Interviewer: A tryptophan in a helix and a phenylalanine in a loop, both within reach of one leucine on the binder, mark the site we're discussing. What protein do they belong to, and what sits on them?

Designer: The target is a DUF1877 domain-containing protein from Micromonosporaceae, and the sequence may be only one domain of it. The binder is a nanobody. Every structure here is computed, and every effect on binding comes from a structure prediction model's scoring of the interface, not from a measurement. Whether any of these designs really binds is unknown.

Interviewer: Here are the sequences, with residues counted straight along each chain, not by an antibody scheme.
Target: MAVGVLLRRVTPAEVSRGIGHLEEGFEATMDDDVFEAQAADGILCSLGRDWLFVQLALTGELHDGGGPEDLVVFGGQMLGQVGPTDRDVVIVLPPDGVAAAAEYLRGVDPTASLSRHRAALAGRTGGLLPDTFLAGIKDYLESLRRFYAAAAEAGDAVAKRTYS
Starting nanobody: QVQLVESGGGLVQAGDSLRLACAASGITFSIYAIGWFRQAPGKEREYIARIIPLLDLTYYADSVKGRYTISRDNAKNTAYLQMNSLKPEDTANYYCAARNKVLESTDPEEYDYWGQGTQVTVSS
What does the starting interface look like?

Designer: The target's Trp51 and Phe74 meet the binder's Leu55, in CDR2. Phe74 also meets Val102 and Leu103 from CDR3, and Val102 reaches Met78 and Ile91. Charge surrounds this greasy patch: the target's Asp64 pairs with the binder's Arg99, while target residues Asp86 and Arg87 lie near CDR1 and CDR2.

Interviewer: What is the expected binding outcome of asparagine 100 to aspartate, in CDR3?

Designer: Probably unchanged binding, so the starting design remains the current lead. Asn100 hydrogen-bonds to the target's Gln77 and pairs backbone to backbone with Met78, and Asp100 does both as well. Nearby, the binder's Glu104 loses a hydrogen bond to His63, while Leu103 gains contact with that histidine. The two side chains are similar in size and both polar, which plausibly explains the tie.

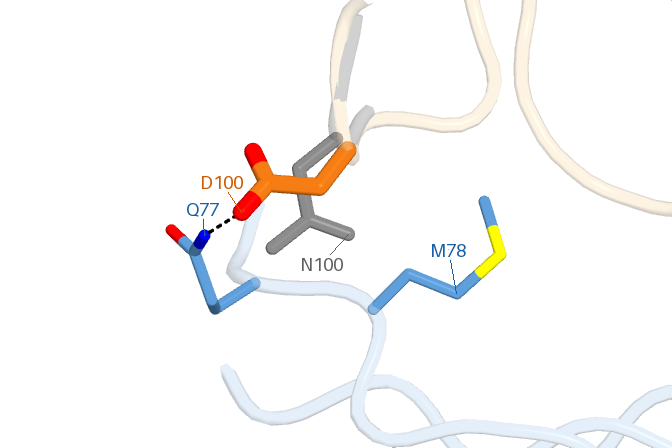
Asparagine 100 to aspartate, near the target's Gln77 and Met78, with the old side chain in gray, the new one in orange and the target's residues in blue. Throughout, dashed lines are the polar contacts of just the one model drawn; the text goes by what most predictions agree on, which may be fewer bonds.

Interviewer: What happens to binding in the variant with arginine 99 to glutamine and serine 105 to glutamate, both in CDR3?

Designer: It likely goes down, and neither mutation is kept. In the current lead, Arg99 forms a salt bridge with the target's Asp64, and Ser105 only grazes His63 and Asp64. The model doesn't place the new side chains reliably, so their contacts can't be read. Together the mutations remove a positive charge and add a negative one near an aspartate, a likely handicap, but the design can't say which matters more.

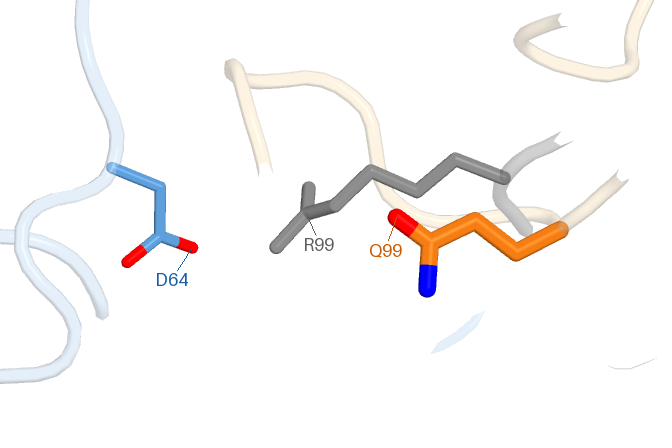
Arginine 99 to glutamine, near the target's Asp64.

Interviewer: Is serine 105 to tyrosine an upgrade?

Designer: No, a large predicted downgrade, and the current lead stands. Ser105 is a small residue lying lightly against the target's His63 and Asp64. Tyrosine is far bulkier, and there may be no room for it, though its modelled position is too uncertain to confirm that.

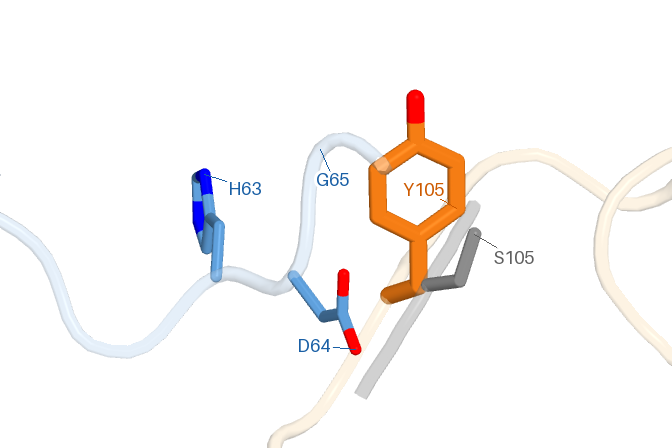
Serine 105 to tyrosine, near the target's His63, Asp64 and Gly65.

Interviewer: What is the expected binding outcome of leucine 103 to threonine with glutamate 104 to aspartate?

Designer: Probably much diminished binding, so both are dropped. Leu103 fills in against the target's Leu62, Asp64 and Phe74. Its neighbor Glu104 hydrogen-bonds to His63 and pairs through its backbone with Asp64. Threonine is smaller and more polar than leucine, so lost greasy contact is a reasonable suspect. Still, the two mutations arrive together, and the model settles on no dependable arrangement for either.

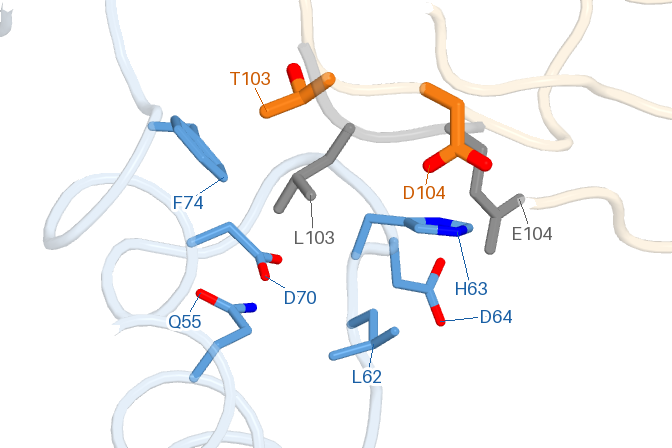
Leucine 103 to threonine and glutamate 104 to aspartate, near the target's Gln55, Leu62, His63, Asp64, Asp70 and Phe74.

Interviewer: What happens to binding in the isoleucine 31 to proline variant, in CDR1?

Designer: It likely goes up, and this design becomes the current lead. The contacts don't explain why. Ile31 sits against the target's Gly80, Asp86 and Val89, whereas Pro31 makes only light contact with Met78, Asp86 and Val89. Elsewhere, the binder's Arg72 gains a salt bridge with Asp86 and Leu103 reaches Asp70, but the backbones of Pro53 and Leu54 lose their hydrogen bonds to Arg87.

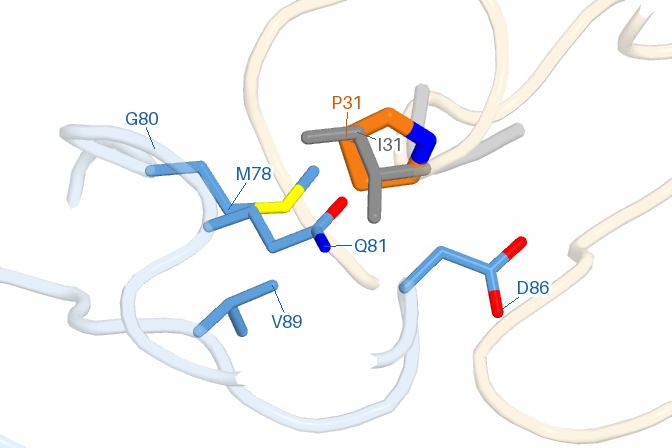
Isoleucine 31 to proline, near the target's Met78, Gly80, Gln81, Asp86 and Val89.

Interviewer: Is tyrosine 32 to glutamate an upgrade on that?

Designer: No, more of a sidegrade by prediction, and the current lead keeps its tyrosine. Both Tyr32 and Glu32 lie against the target's Met78. Around them, Asn100 trades contact with Gln77 for contact with Met78 and a hydrogen bond to that methionine's backbone, and Glu104 gains a backbone pairing with Leu62. This position seems to tolerate quite different side chains.

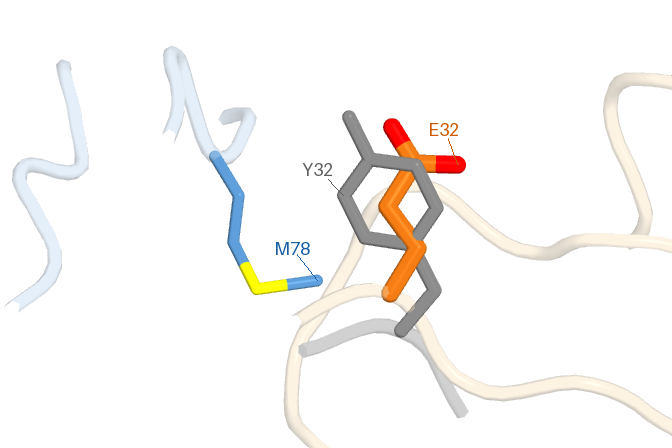
Tyrosine 32 to glutamate, near the target's Met78.

Interviewer: What is the expected binding outcome of leucine 54 to arginine, in CDR2?

Designer: Probably much diminished binding, and the mutation is not carried forward. Leu54 rests against the target's Arg87, Val89 and Thr162. The replacement has no dependable modelled position. A likely problem is that arginine brings a positive charge to a spot that already faces the target's own Arg87.

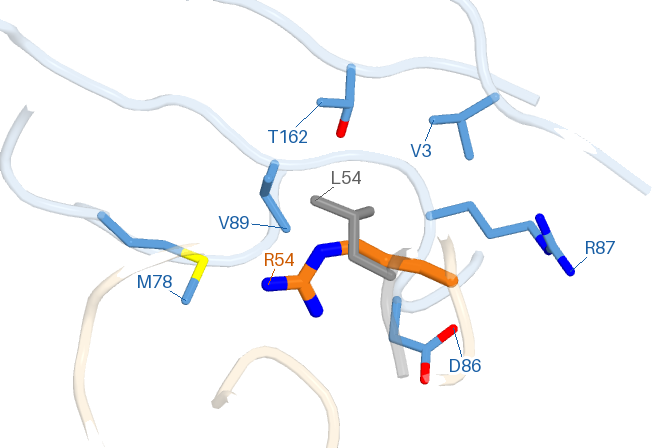
Leucine 54 to arginine, near the target's Val3, Met78, Asp86, Arg87, Val89 and Thr162.

Interviewer: What happens to binding in the variant with aspartate 56 to glutamate and arginine 99 to tyrosine?

Designer: It likely goes down, and by a lot, so the current lead is unchanged. The mutations touch two separate salt bridges: Asp56 in CDR2 with the target's Arg87, and Arg99 in CDR3 with the target's Asp64. Glutamate keeps its charge on a longer side chain, but tyrosine has no charge to offer Asp64. That may be the greater loss, though the pair can't be separated and the new contacts can't be trusted.

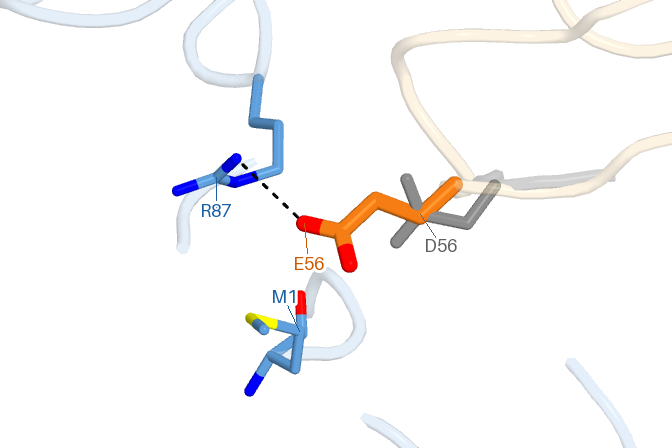
Aspartate 56 to glutamate, near the target's Met1 and Arg87.

Interviewer: Is aspartate 56 to tryptophan an upgrade?

Designer: No, a predicted downgrade, and Asp56 stays. Here the new side chain is placed: Trp56 lies against the target's Met1 and Arg87. It makes contact, but it is uncharged and gives up the salt bridge with Arg87, which probably costs more than the added surface returns.

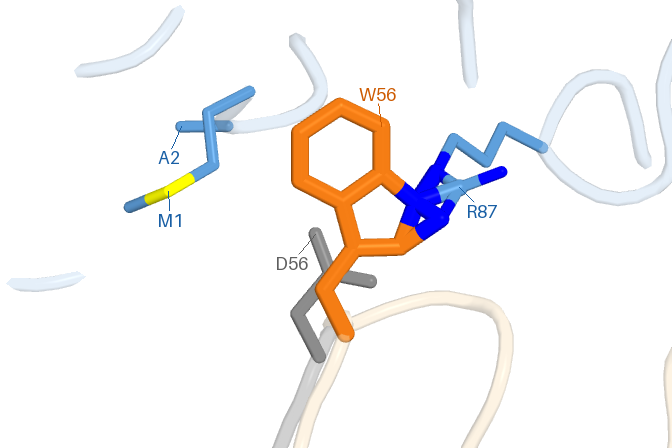
Aspartate 56 to tryptophan, near the target's Met1, Ala2 and Arg87.

Interviewer: What is the expected binding outcome of proline 31 to aspartate?

Designer: Probably much diminished binding, so proline remains in the current lead. Pro31 touches the target's Met78, Asp86 and Val89 only lightly. Aspartate would put a negative charge near the target's Asp86, and repulsion is a sensible guess, although the model gives no firm position for the new residue.

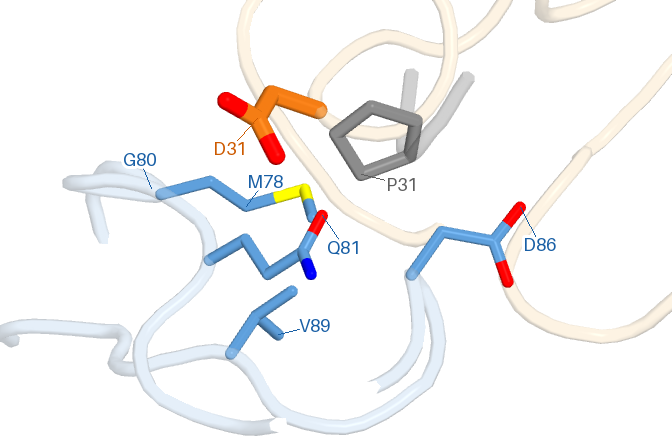
Proline 31 to aspartate, near the target's Met78, Gly80, Gln81, Asp86 and Val89.

Interviewer: What happens to binding in the leucine 103 to methionine variant?

Designer: It likely goes down, and the leucine stays. In the current lead, Leu103 touches the target's Leu62, His63, Asp64, Asp70 and Phe74. Met103 keeps Leu62, Asp64 and Phe74 and adds Gln55, but it loses His63 and Asp70. Pro31 also gains contact with Met78, which evidently doesn't compensate. Methionine is greasy too, so the shape of the side chain may matter here as well as its character.

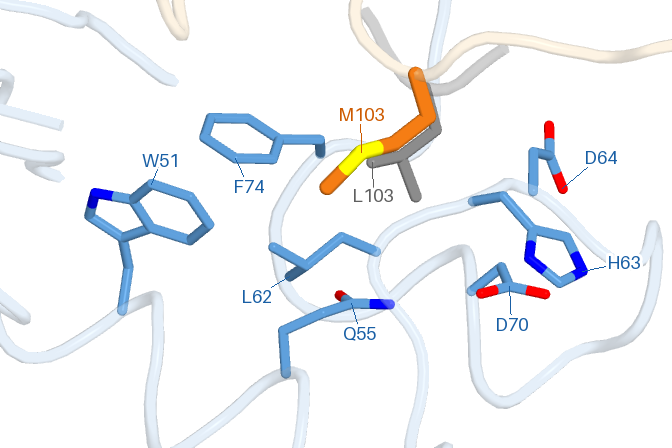
Leucine 103 to methionine, near the target's Trp51, Gln55, Leu62, His63, Asp64, Asp70 and Phe74.

Interviewer: Is valine 102 to threonine an upgrade?

Designer: No, a large predicted downgrade, and it isn't adopted. Val102 is surrounded by the target's Phe74, Met78 and Ile91, all hydrophobic. Threonine is close to valine in size but carries a polar hydroxyl, which probably suits that pocket poorly. The model's placement of it is too unsure to show more.

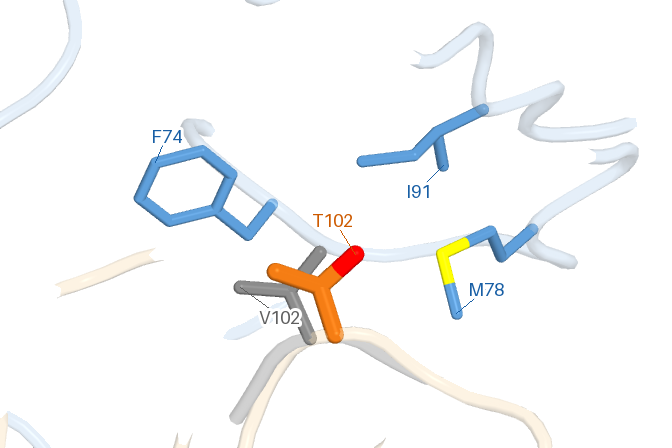
Valine 102 to threonine, near the target's Phe74, Met78 and Ile91.

Interviewer: What is the expected binding outcome of glutamate 104 to aspartate, this time by itself?

Designer: Probably much improved binding, and it becomes the current lead. Glu104 touches the target's His63 and pairs through its backbone with Asp64. Asp104 keeps both and adds a hydrogen bond to His63, a likely part of the gain. Pro31 now meets Met78, and the binder's Asn74 hydrogen-bonds to Asp86. Leu103 loses Leu62 and Asp70, and the binder's Glu110 no longer crowds Asp64 with like charge. This also casts suspicion on threonine 103 in the earlier pair, though that pair was tried with Ile31 in place.

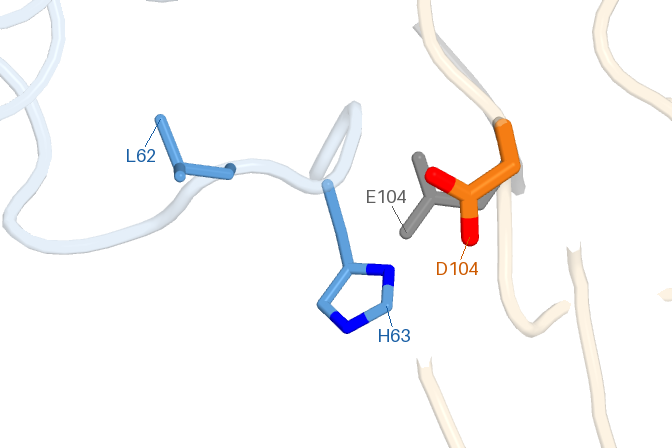
Glutamate 104 to aspartate, near the target's Leu62 and His63.

Interviewer: What happens to binding in the leucine 55 to alanine variant?

Designer: It likely goes down, and Leu55 is retained. Leu55 covers both Trp51 and Phe74 on the target, while the much smaller Ala55 reaches only Trp51. New hydrogen bonds appear, from Arg50 to His63 and from the backbones of Pro53 and Leu54 to Arg87 and Val3. But Leu54 loses Val89 and Thr162, and Arg72 loses its salt bridge with Asp86. The lost greasy contact probably outweighs the new bonds.

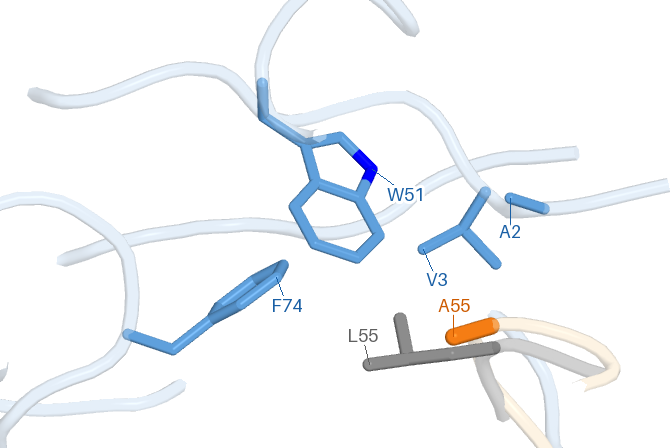
Leucine 55 to alanine, near the target's Ala2, Val3, Trp51 and Phe74.

Interviewer: Is the combination of leucine 57 to glutamine and valine 102 to tyrosine an upgrade?

Designer: No, a large predicted downgrade, and the current lead holds. Leu57 sits against the target's Leu62, and Val102 against Phe74, Met78 and Ile91. Glutamine is polar where leucine is greasy, and tyrosine is much larger than valine. Either could hurt, and without a trustworthy pose the blame can't be divided.

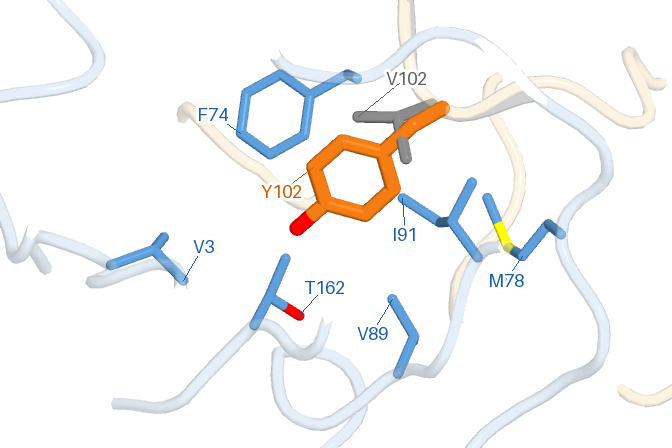
Valine 102 to tyrosine, near the target's Val3, Phe74, Met78, Val89, Ile91 and Thr162.

Interviewer: What is the expected binding outcome of proline 53 to arginine with tyrosine 59 to tryptophan, both in CDR2?

Designer: Probably improved binding, and both mutations join the current lead. Pro53 hardly meets the target's Arg87. Arg53 forms a salt bridge with Asp86, touches Arg87 and hydrogen-bonds to it through its backbone, despite the like charge there. Arg72 gives up its own salt bridge with Asp86. Trp59 touches His63, just as Tyr59 does. The visible change is at position 53, so the new charge pairing is a fair inference, but the share owed to tryptophan is unknown.

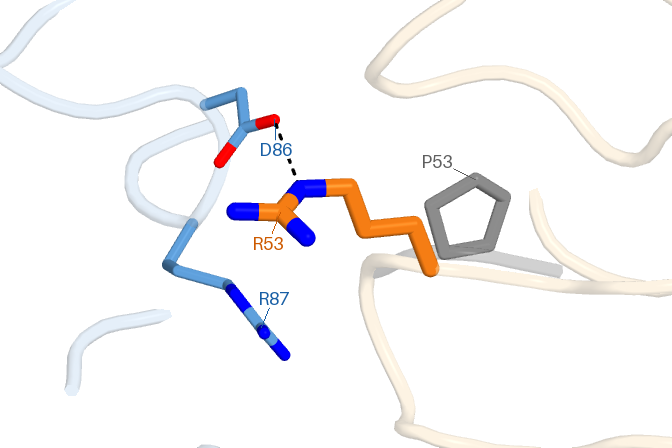
Proline 53 to arginine, near the target's Asp86 and Arg87.

Interviewer: What happens to binding in the proline 31 to threonine variant?

Designer: It likely stays put, so the current lead keeps proline. Pro31 lies against the target's Met78, while Thr31 turns to Asp86 and Val89 instead. One set of contacts seems to replace the other at no clear cost.

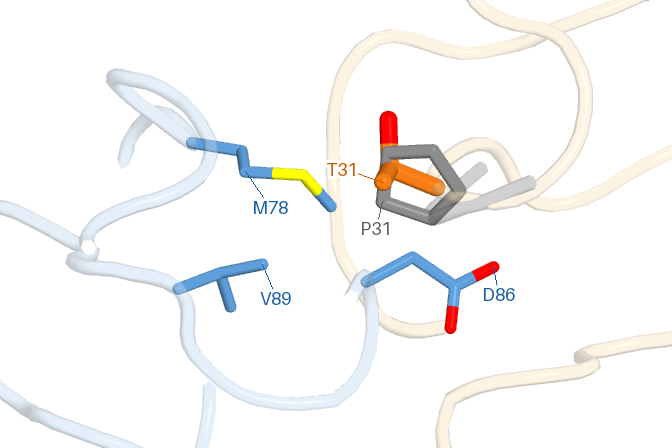
Proline 31 to threonine, near the target's Met78, Asp86 and Val89.

Interviewer: Which design finishes as the overall best?

Designer: The one carrying proline 31, arginine 53, tryptophan 59 and aspartate 104. It is predicted to bind far better than the starting nanobody, with a confidently modelled interface.
Final nanobody: QVQLVESGGGLVQAGDSLRLACAASGITFSPYAIGWFRQAPGKEREYIARIIRLLDLTWYADSVKGRYTISRDNAKNTAYLQMNSLKPEDTANYYCAARNKVLDSTDPEEYDYWGQGTQVTVSS

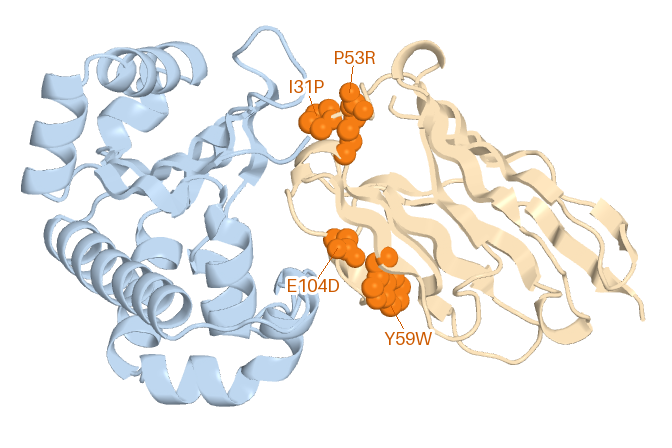
The whole final complex, with the target in pale blue, the binder in pale orange and the side chains that differ from the start as orange spheres.

Interviewer: So what does this target want from a binder?

Designer: The predictions favor a greasy center with matched charges around it. Leucines at 55 and 103 and valine at 102 cover Trp51, Phe74, Met78 and Ile91. Shrinking Leu55, reshaping Leu103 or making Val102 polar is expected to cost binding. Leu54 belongs against Val89 and Thr162, and arginine there looks poor.

Around that center, charge should answer charge. Asp56 suits the target's Arg87, and tryptophan is a weaker choice. Arg99 suits Asp64; both of its replacements score worse, though each came with a second mutation. Arg53 appears to suit Asp86, with the same doubt because tryptophan 59 came with it. Asp104 looks better than glutamate beside His63, at least once proline 31 is present.

Some positions are more forgiving. Position 31 accepts proline or threonine but not aspartate, position 32 takes tyrosine or glutamate, and position 100 takes asparagine or aspartate. Position 105 is best left small: tyrosine there is predicted to be very costly. Above all, the predictions advise against polar swaps in the greasy center and negative charge placed near Asp86.